Scientist: The target is the bacterial thiosulfate sulfurtransferase GlpE: MSTFKHLSVDQAQQLLQDDNCQIVDIRDQQSYSLNHIEGATHLHNENVAGFVDAADKNAPLIVYCYHGNSSQGAAQYFANQGFAEVYSMDGGFEQWRQLYPSVSDN

The starting antibody Fv, numbered sequentially along each chain, is: VH: EVQLQQSGAELVKPGASVKLSCTASGFTFIFYPIHWVKQRPEQGLEWIGRIFPYSGDTKYDPKFQGKATITADTSSNSAYLQLSSLTSEDTAVYYCSRSYDDGYLYYWGQGTLVTVSA VL: DIQMTQSPSSLSASLGGKVTITCKASQDIRNYLAWYQHKPGKGPRLLIHYASYLEPGIPSRFSGSGSGRDYSFSISNLEPEDIATYYCLQSYSLSTFGGGTKLEIK

Here is the predicted structure of the unmutated complex.
Amino acid sequence: MSTFKHLSVDQAQQLLQDDNCQIVDIRDQQSYSLNHIEGATHLHNENVAGFVDAADKNAPLIVYCYHGNSSQGAAQYFANQGFAEVYSMDGGFEQWRQLYPSVSDN
Amino acid sequence: EVQLQQSGAELVKPGASVKLSCTASGFTFIFYPIHWVKQRPEQGLEWIGRIFPYSGDTKYDPKFQGKATITADTSSNSAYLQLSSLTSEDTAVYYCSRSYDDGYLYYWGQGTLVTVSA
Amino acid sequence: DIQMTQSPSSLSASLGGKVTITCKASQDIRNYLAWYQHKPGKGPRLLIHYASYLEPGIPSRFSGSGSGRDYSFSISNLEPEDIATYYCLQSYSLSTFGGGTKLEIK
Repeated sequence: MSTFKHLSVDQAQQLLQDDNCQIVDIRDQQSYSLNHIEGATHLHNENVAGFVDAADKNAPLIVYCYHGNSSQGAAQYFANQGFAEVYSMDGGFEQWRQLYPSVSDN
Repeated sequence: EVQLQQSGAELVKPGASVKLSCTASGFTFIFYPIHWVKQRPEQGLEWIGRIFPYSGDTKYDPKFQGKATITADTSSNSAYLQLSSLTSEDTAVYYCSRSYDDGYLYYWGQGTLVTVSA
Repeated sequence: DIQMTQSPSSLSASLGGKVTITCKASQDIRNYLAWYQHKPGKGPRLLIHYASYLEPGIPSRFSGSGSGRDYSFSISNLEPEDIATYYCLQSYSLSTFGGGTKLEIK
């Protein structure tokens, strides 16, 4: 039975020091464009399948949303798609942005 | 852009059932909750419940348990509200809405009028 | 479940004036409260979330305050476009709308 793990914002920041760690942002496009975690791939209906097909399923994957609730369902989805190490970030981007830097698409 | 397109008006008889649809675009449907809200003519808004489409997890206001059933079909990006044992009290406009994952209703469909009449 | 008592049920005010609407929860809702504007023929519009945070694009003459069980919403410098019904919504446990306040301009 594949399942995801929870990850605090502090733990996510530490895990992202690993060059092998993947991170995805499932928020709306406008939210992503305004501000997101550096290196995060924006996922939406049209690219989720392509991401799953192309991704290294043995590398760690962090999933985040606005507050950490929707990312749990998304993390379980990725675990069911064969990702071996999937995390949902508790507190989401709203907690991340209080503690750590972020980038925008300019 | 986030869009929620609702099915058309319904005229139904007391005691019957009706199933309303809400089709989503512009966001990742399977990851975000869809809510249903009732608005009776010259009356207030009432929250019915919500679903997380991938897990199928639902919550309802107790007043609507047994009356309302919320479902989702991830292959069509659609959520549904089924209302059973219809009475005149069920005559209303029904909205679907999408929250972020904080429970605040940011995006709304256009509403569907259900009229229950003999 | 949590009950929301919204007062008054209707209001009449002059252009340029100020109105205040209140909502009282049956228990502490920890500021998980929003204010909505609803006009006939349109879907409701979110104005304020988390008791006091104004949504982007909403004029600063709209404001919210409160904590615990007691919350207030005010509109200053009333304009004709403010004719609507206003609702509070608690989202602490499930969701519950207040009874609404119909605002008229005399």

Where do they meet?

Colleague: Every structure and change in binding here is a prediction, not a measurement. Heavy CDR-H3 meets the target's Cys65 to Ser70 stretch, and heavy Arg98 forms a salt bridge with target Asp28. CDR-H1 and CDR-H2 cover target Ile26, Asn45 and the helix carrying Ala74, Tyr77 and Asn80.

Scientist: Round one is heavy Y32R + F52Y + Y107F. Tyr32 hydrogen-bonds to target Ile26's backbone, Phe52 grazes target Ser70, and Tyr107 has no stable contact. Is binding predicted to strengthen?

Colleague: No, it gets far weaker, and the model finds no reliable placement. Losing Tyr32's bond may contribute, but the mutations can't be separated.

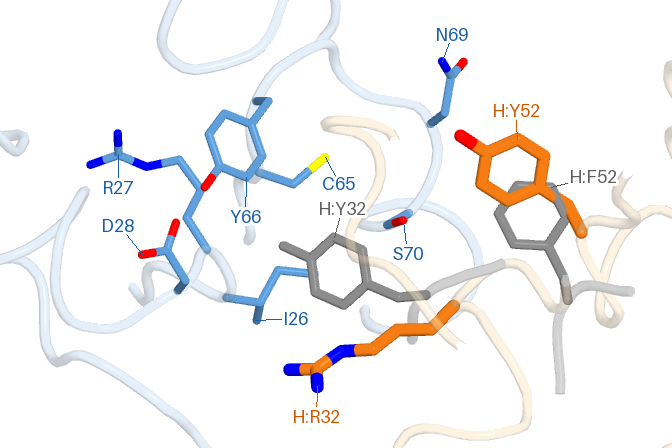
Heavy Y32R + F52Y near target Ile26 and Ser70, with old side chains gray, new ones orange and target residues blue. These views use one predicted model apiece and draw its polar contacts as dashes; some don't hold up in repeat predictions, and the text doesn't count them.

Scientist: True or false: heavy Y32S alone, replacing that same hydrogen-bonding tyrosine, weakens predicted binding.

Colleague: True. Serine only brushes target Ser70. It keeps a hydroxyl but is probably too short to reach Ile26.

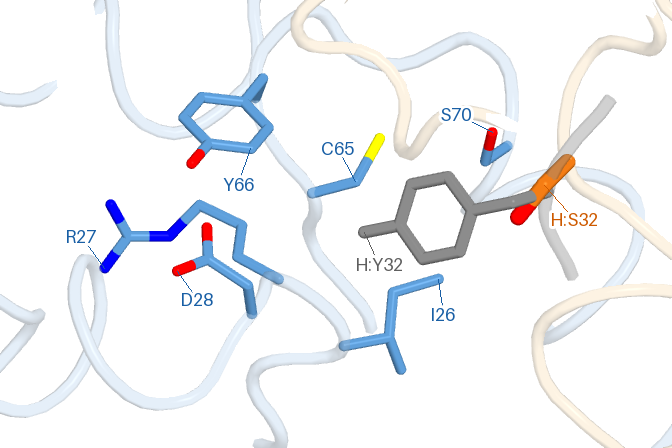
Heavy Y32S beside target Ile26, Asp28 and Ser70.

Scientist: Heavy Phe31 nestles against target Ile26, Ala74 and Tyr77, Phe52 skims Ser70, and Tyr100 rests on Tyr66. True or false: F31Y + F52I + Y100L would boost predicted affinity.

Colleague: False; it falls sharply, with no trustworthy pose. Phe31's nonpolar surroundings may dislike a hydroxyl, though any of the three could be responsible.

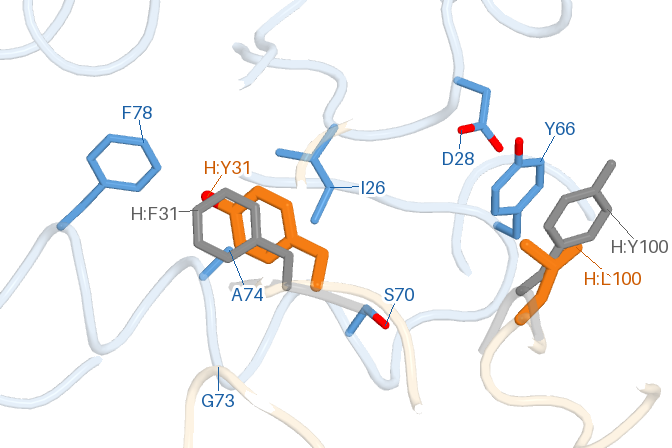
Heavy F31Y and Y100L, overlaid on the earlier pose, near target Ile26, Tyr66 and Ala74.

Scientist: Heavy Asp101 hydrogen-bonds to the target backbone from His67 through Ser70. Does D101N strengthen modelled binding?

Colleague: No, it becomes far weaker, with no dependable pose. That loop probably cradles the carboxylate with backbone NH groups. Asparagine is similar in size, but loses the charge and swaps an acceptor for a donor.

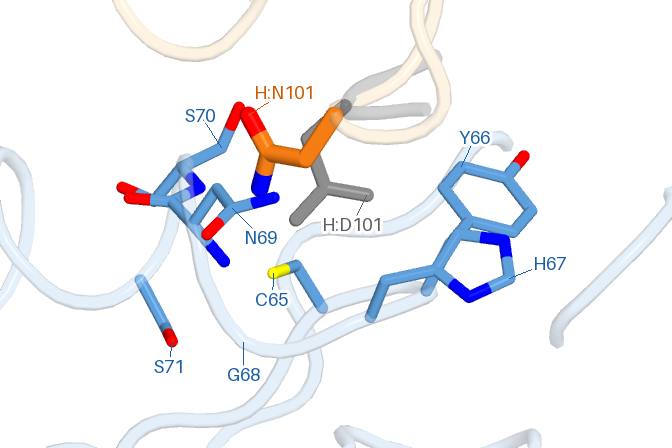
Heavy D101N, overlaid on the earlier pose, at the target's Cys65 to Ser71 stretch.

Scientist: Heavy Ile30, Phe31 and Tyr54 all touch target Tyr77, and Tyr54 hydrogen-bonds to Asn80. True or false: I30L + F31L + Y54L makes a weaker predicted binder.

Colleague: True, much weaker, and its placement is uncertain. Leucine stays hydrophobic but offers neither a flat ring nor a hydroxyl, which may matter here.

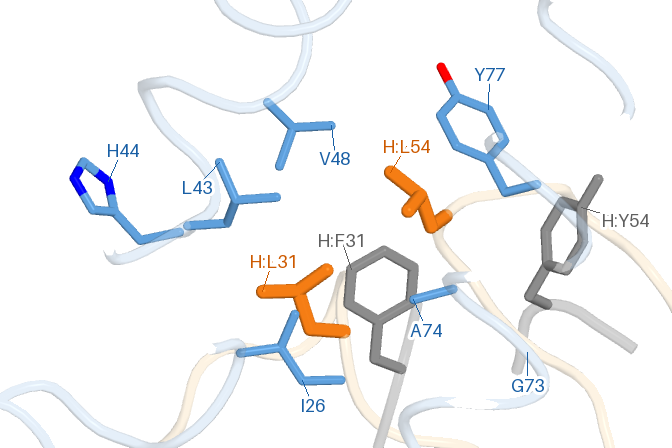
Heavy F31L and Y54L near target Ile26, Ala74 and Tyr77.

Scientist: Heavy Tyr107 has no lasting hold on the target. True or false: Y107L would raise computed affinity.

Colleague: False; it drops, and the pose becomes unreliable. Contacts don't explain this, though the tyrosine might support CDR-H3's shape.

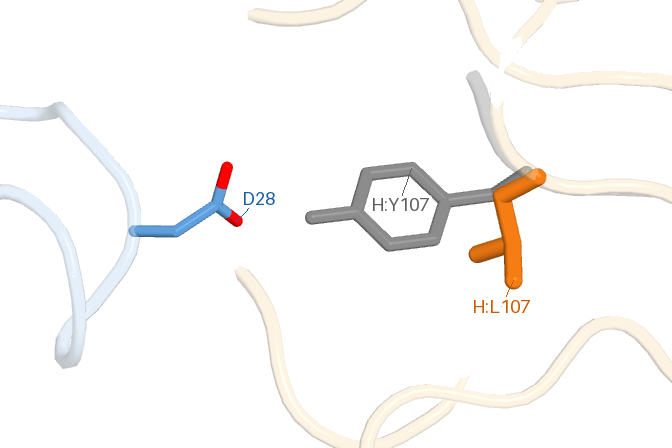
Heavy Y107L, overlaid on the earlier pose, with target Asp28.

Scientist: Heavy Ile30 leans on target Tyr77. Does I30M strengthen predicted binding?

Colleague: Yes. Methionine keeps Tyr77 and also reaches target Gln76, probably because a longer, flexible chain fits along the helix. This becomes the working design.

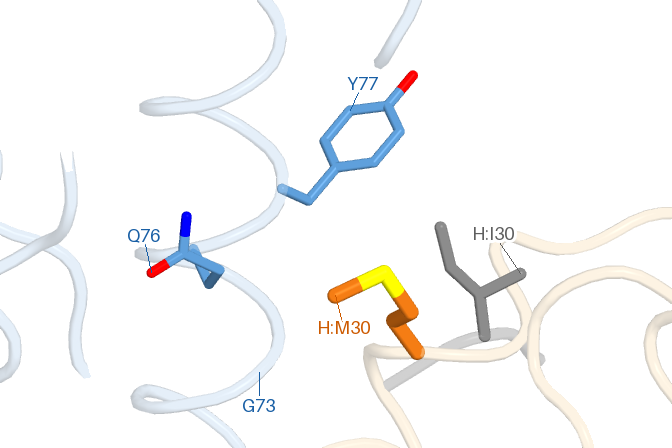
Heavy I30M beside target Gly73, Gln76 and Tyr77.

Scientist: Heavy Asp102 now hydrogen-bonds to target Tyr66 and lies near the like-charged Asp28. True or false: D102L weakens modelled binding.

Colleague: True, greatly. Leucine touches target His67, but the pose shifts, costing heavy Met30 its Gln76 contact and Phe31 its backbone bond to Ser70. Polarity here seems to outweigh any relief from repulsion.

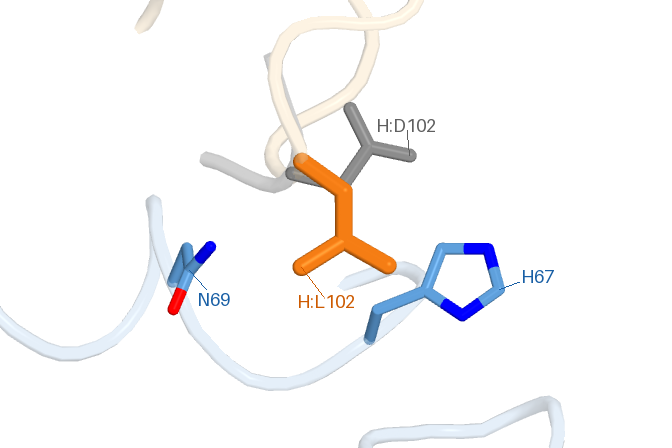
Heavy D102L near target His67 and Asn69, with the old binder overlaid on the new pose.

Scientist: In the working design, heavy Thr28 touches target Tyr77, Pro33 grazes Ser70, and Tyr100 lies against Arg27, Asp28 and Tyr66. True or false: T28L + P33W + Y100R would boost predicted affinity.

Colleague: True, and all three are carried forward. In a shifted pose, Leu28 settles against target Ile26, Leu43, His44 and Val48, Arg100 keeps Tyr66, and Trp33 finds no consistent partner. The backbones of heavy Phe27 and Phe29 gain bonds to target Asn45, while Met30 loses Gln76. Burying leucine in that largely hydrophobic patch is a plausible reason, but no variant isolates it.

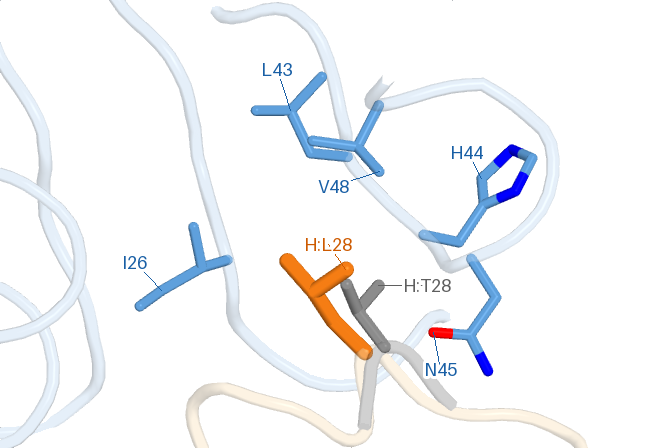
Heavy T28L near target Ile26, Leu43, His44 and Val48, with the old binder overlaid on the new pose.

Scientist: Heavy Tyr106 makes no persistent target contact. Does Y106D strengthen computed binding?

Colleague: Yes, and it joins the working design. Asp106 sits near target Asp28, a like charge, so its own contacts don't explain the gain. The effect may be indirect: heavy Tyr32 gains a hydrogen bond to Asp28 and Asp101 gains contact with Cys65, although Leu28 loses Val48 and Phe31 its Ser70 bond.

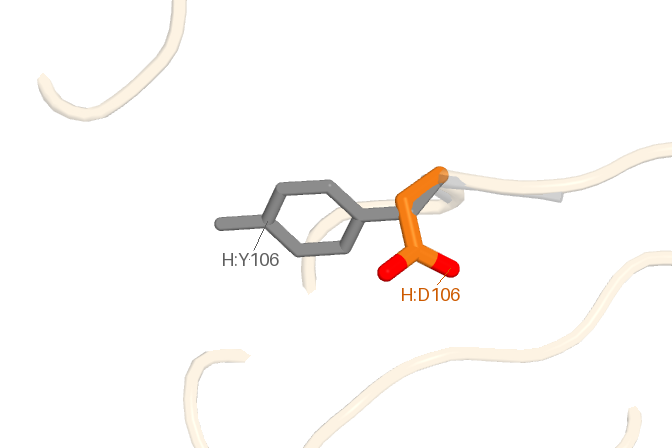
Heavy Y106D, with no target residue close enough to be drawn.

Scientist: Heavy Phe29's backbone bonds to target Asn45, Tyr54 engages Tyr77 and Asn80, and Asp102 touches His67. True or false: F29M + Y54G + D102E weakens predicted binding.

Colleague: True, by a lot. Glu102 adds a hydrogen bond to His67, but Gly54 hardly reaches Tyr77, and the Asn45 bonds from heavy positions 27 and 29 vanish, as does Tyr32's bond to Ile26. Those losses probably outweigh the gain.

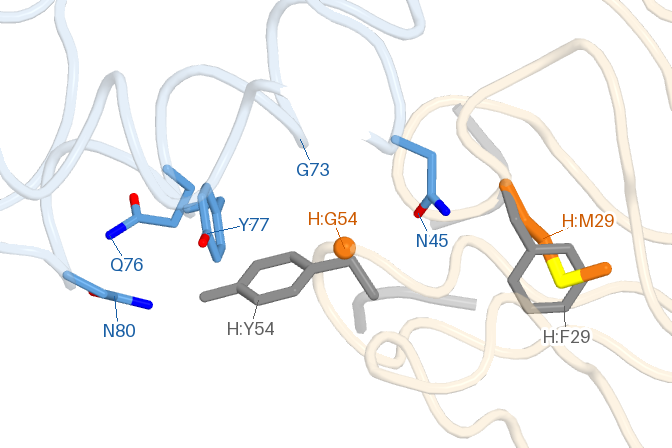
Heavy Y54G and F29M near target Asn45, Tyr77 and Asn80.

Scientist: With heavy Asp102 still against target His67, true or false: D102N would lift modelled affinity.

Colleague: False; it stays about level, so the working design keeps aspartate. Asn102 hydrogen-bonds to His67, and heavy Arg100 gains a salt bridge to target Asp28, without clear benefit. Considering leucine too, this position seems to need polarity more than charge.

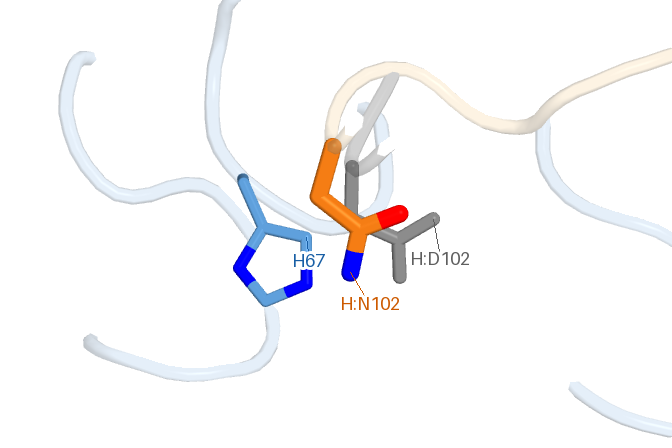
Heavy D102N beside target His67.

Scientist: Heavy Phe29 holds target Asn45 through its backbone, Phe31 contacts Ile26, Ala74 and Tyr77, and Phe52 now covers Ser70 and Gly73. Does F29Y + F31S + F52P strengthen predicted binding?

Colleague: No, it is far weaker, with no credible pose. Removing two rings from the interface probably leaves gaps, and proline may distort CDR-H2.

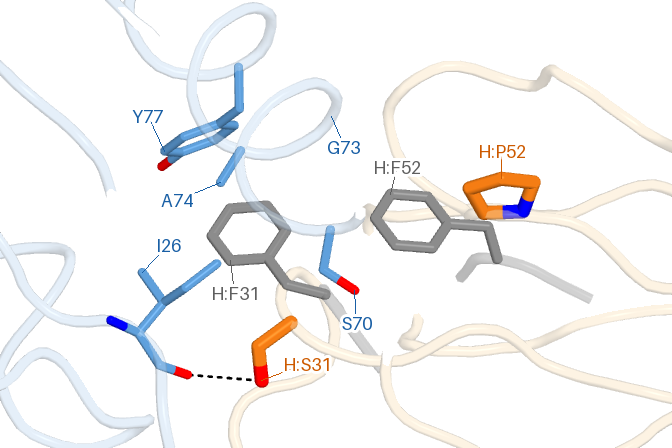
Heavy F31S and F52P near target Ile26, Ser70, Gly73 and Tyr77.

Scientist: Heavy Tyr32 bonds to target Ile26 and Asp28, Tyr54 to Asn80, and Asp101 to the His67 to Ser70 backbone. True or false: Y32N + Y54H + D101V makes a weaker predicted binder.

Colleague: True, far weaker, and the model can't place it with confidence. Valine's side chain cannot accept hydrogen bonds, which fits the D101N result, though the other mutations may contribute.

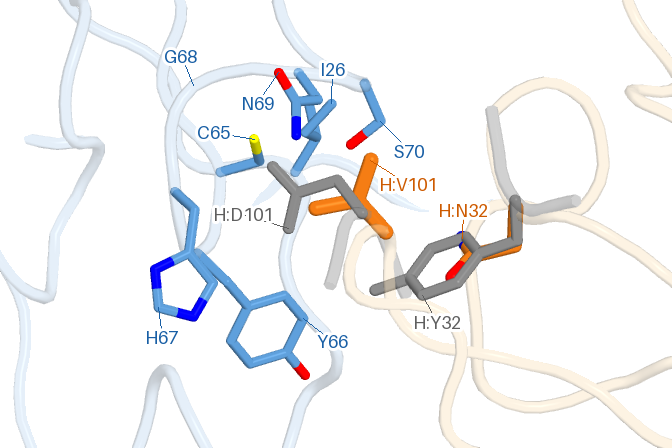
Heavy D101V and Y32N near target Ile26 and the Cys65 to Ser70 stretch.

Scientist: Heavy Phe27's backbone bonds to target Asn45, Phe31 sits between Ile26 and the helix, and Asp102 meets His67. True or false: F27L + F31Y + D102Y would boost computed affinity.

Colleague: False; it drops steeply, leaving the pose unresolved. Either new tyrosine could crowd its site, and Phe27 may help shape CDR-H1.

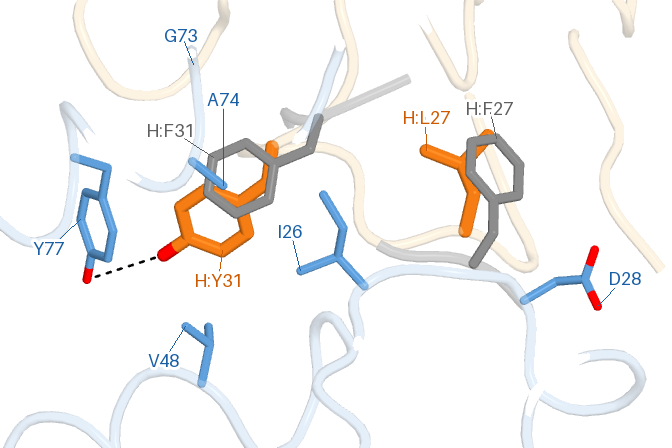
Heavy F31Y and F27L near target Ile26, Val48, Ala74 and Tyr77.

Scientist: Heavy Phe31 and Tyr54 both contact target Tyr77, and Asp101 grips the His67 to Ser70 backbone. Does F31Y + Y54E + D101G strengthen predicted binding?

Colleague: No, it weakens greatly, with no convincing pose. Glycine removes the carboxylate and glutamate removes a ring beside Tyr77, so several losses probably combine.

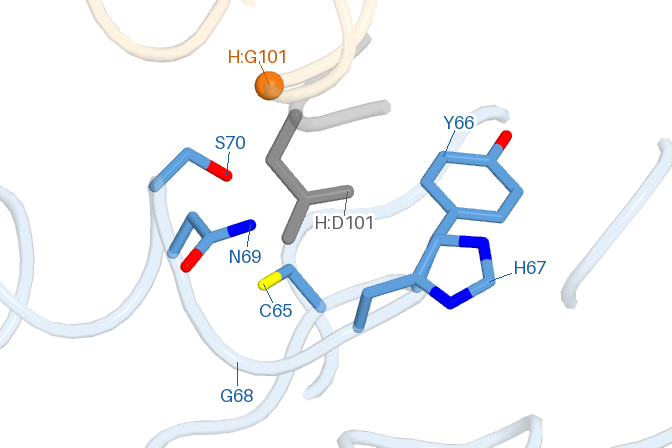
Heavy D101G, overlaid on the earlier pose, at the target's Cys65 to Ser70 stretch.

Scientist: Which design is best overall?

Colleague: The one carrying heavy T28L + I30M + P33W + Y100R + Y106D, with the light chain unchanged. It is predicted to bind far better than the start, with a confident interface in which Met30 touches target Val48 and Tyr77, and Trp33 touches Ser70. Its sequence is: VH: EVQLQQSGAELVKPGASVKLSCTASGFLFMFYWIHWVKQRPEQGLEWIGRIFPYSGDTKYDPKFQGKATITADTSSNSAYLQLSSLTSEDTAVYYCSRSRDDGYLDYWGQGTLVTVSA VL: DIQMTQSPSSLSASLGGKVTITCKASQDIRNYLAWYQHKPGKGPRLLIHYASYLEPGIPSRFSGSGSGRDYSFSISNLEPEDIATYYCLQSYSLSTFGGGTKLEIK

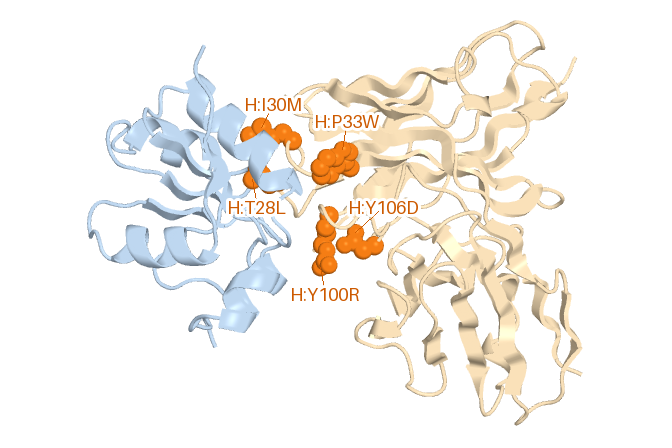
The final complex, with the target pale blue, the binder pale orange and side chains that differ from the start as orange spheres.

Scientist: So what does this target want from a binder?

Colleague: The predictions favor aspartate at heavy 101 for the target's His67 to Ser70 backbone, and tyrosine at heavy 32 to reach Ile26 and Asp28, with Arg98 pairing with Asp28 as well. They favor hydrophobic coverage from target Ile26 and Leu43 across to Tyr77, supplied by heavy Leu28, Met30, Phe31 and Tyr54, alongside CDR-H1 backbone bonds to Asn45. Of those four, only Met30 is tested alone. Heavy 102 suits a small polar side chain, and 106 does better with aspartate than tyrosine.

They argue against neutralizing Asp101, shortening Tyr32, or putting leucine at heavy 102 or 107. Every combination that alters Phe31, Phe52 or Tyr54 also fares badly, so those rings look safest left in place.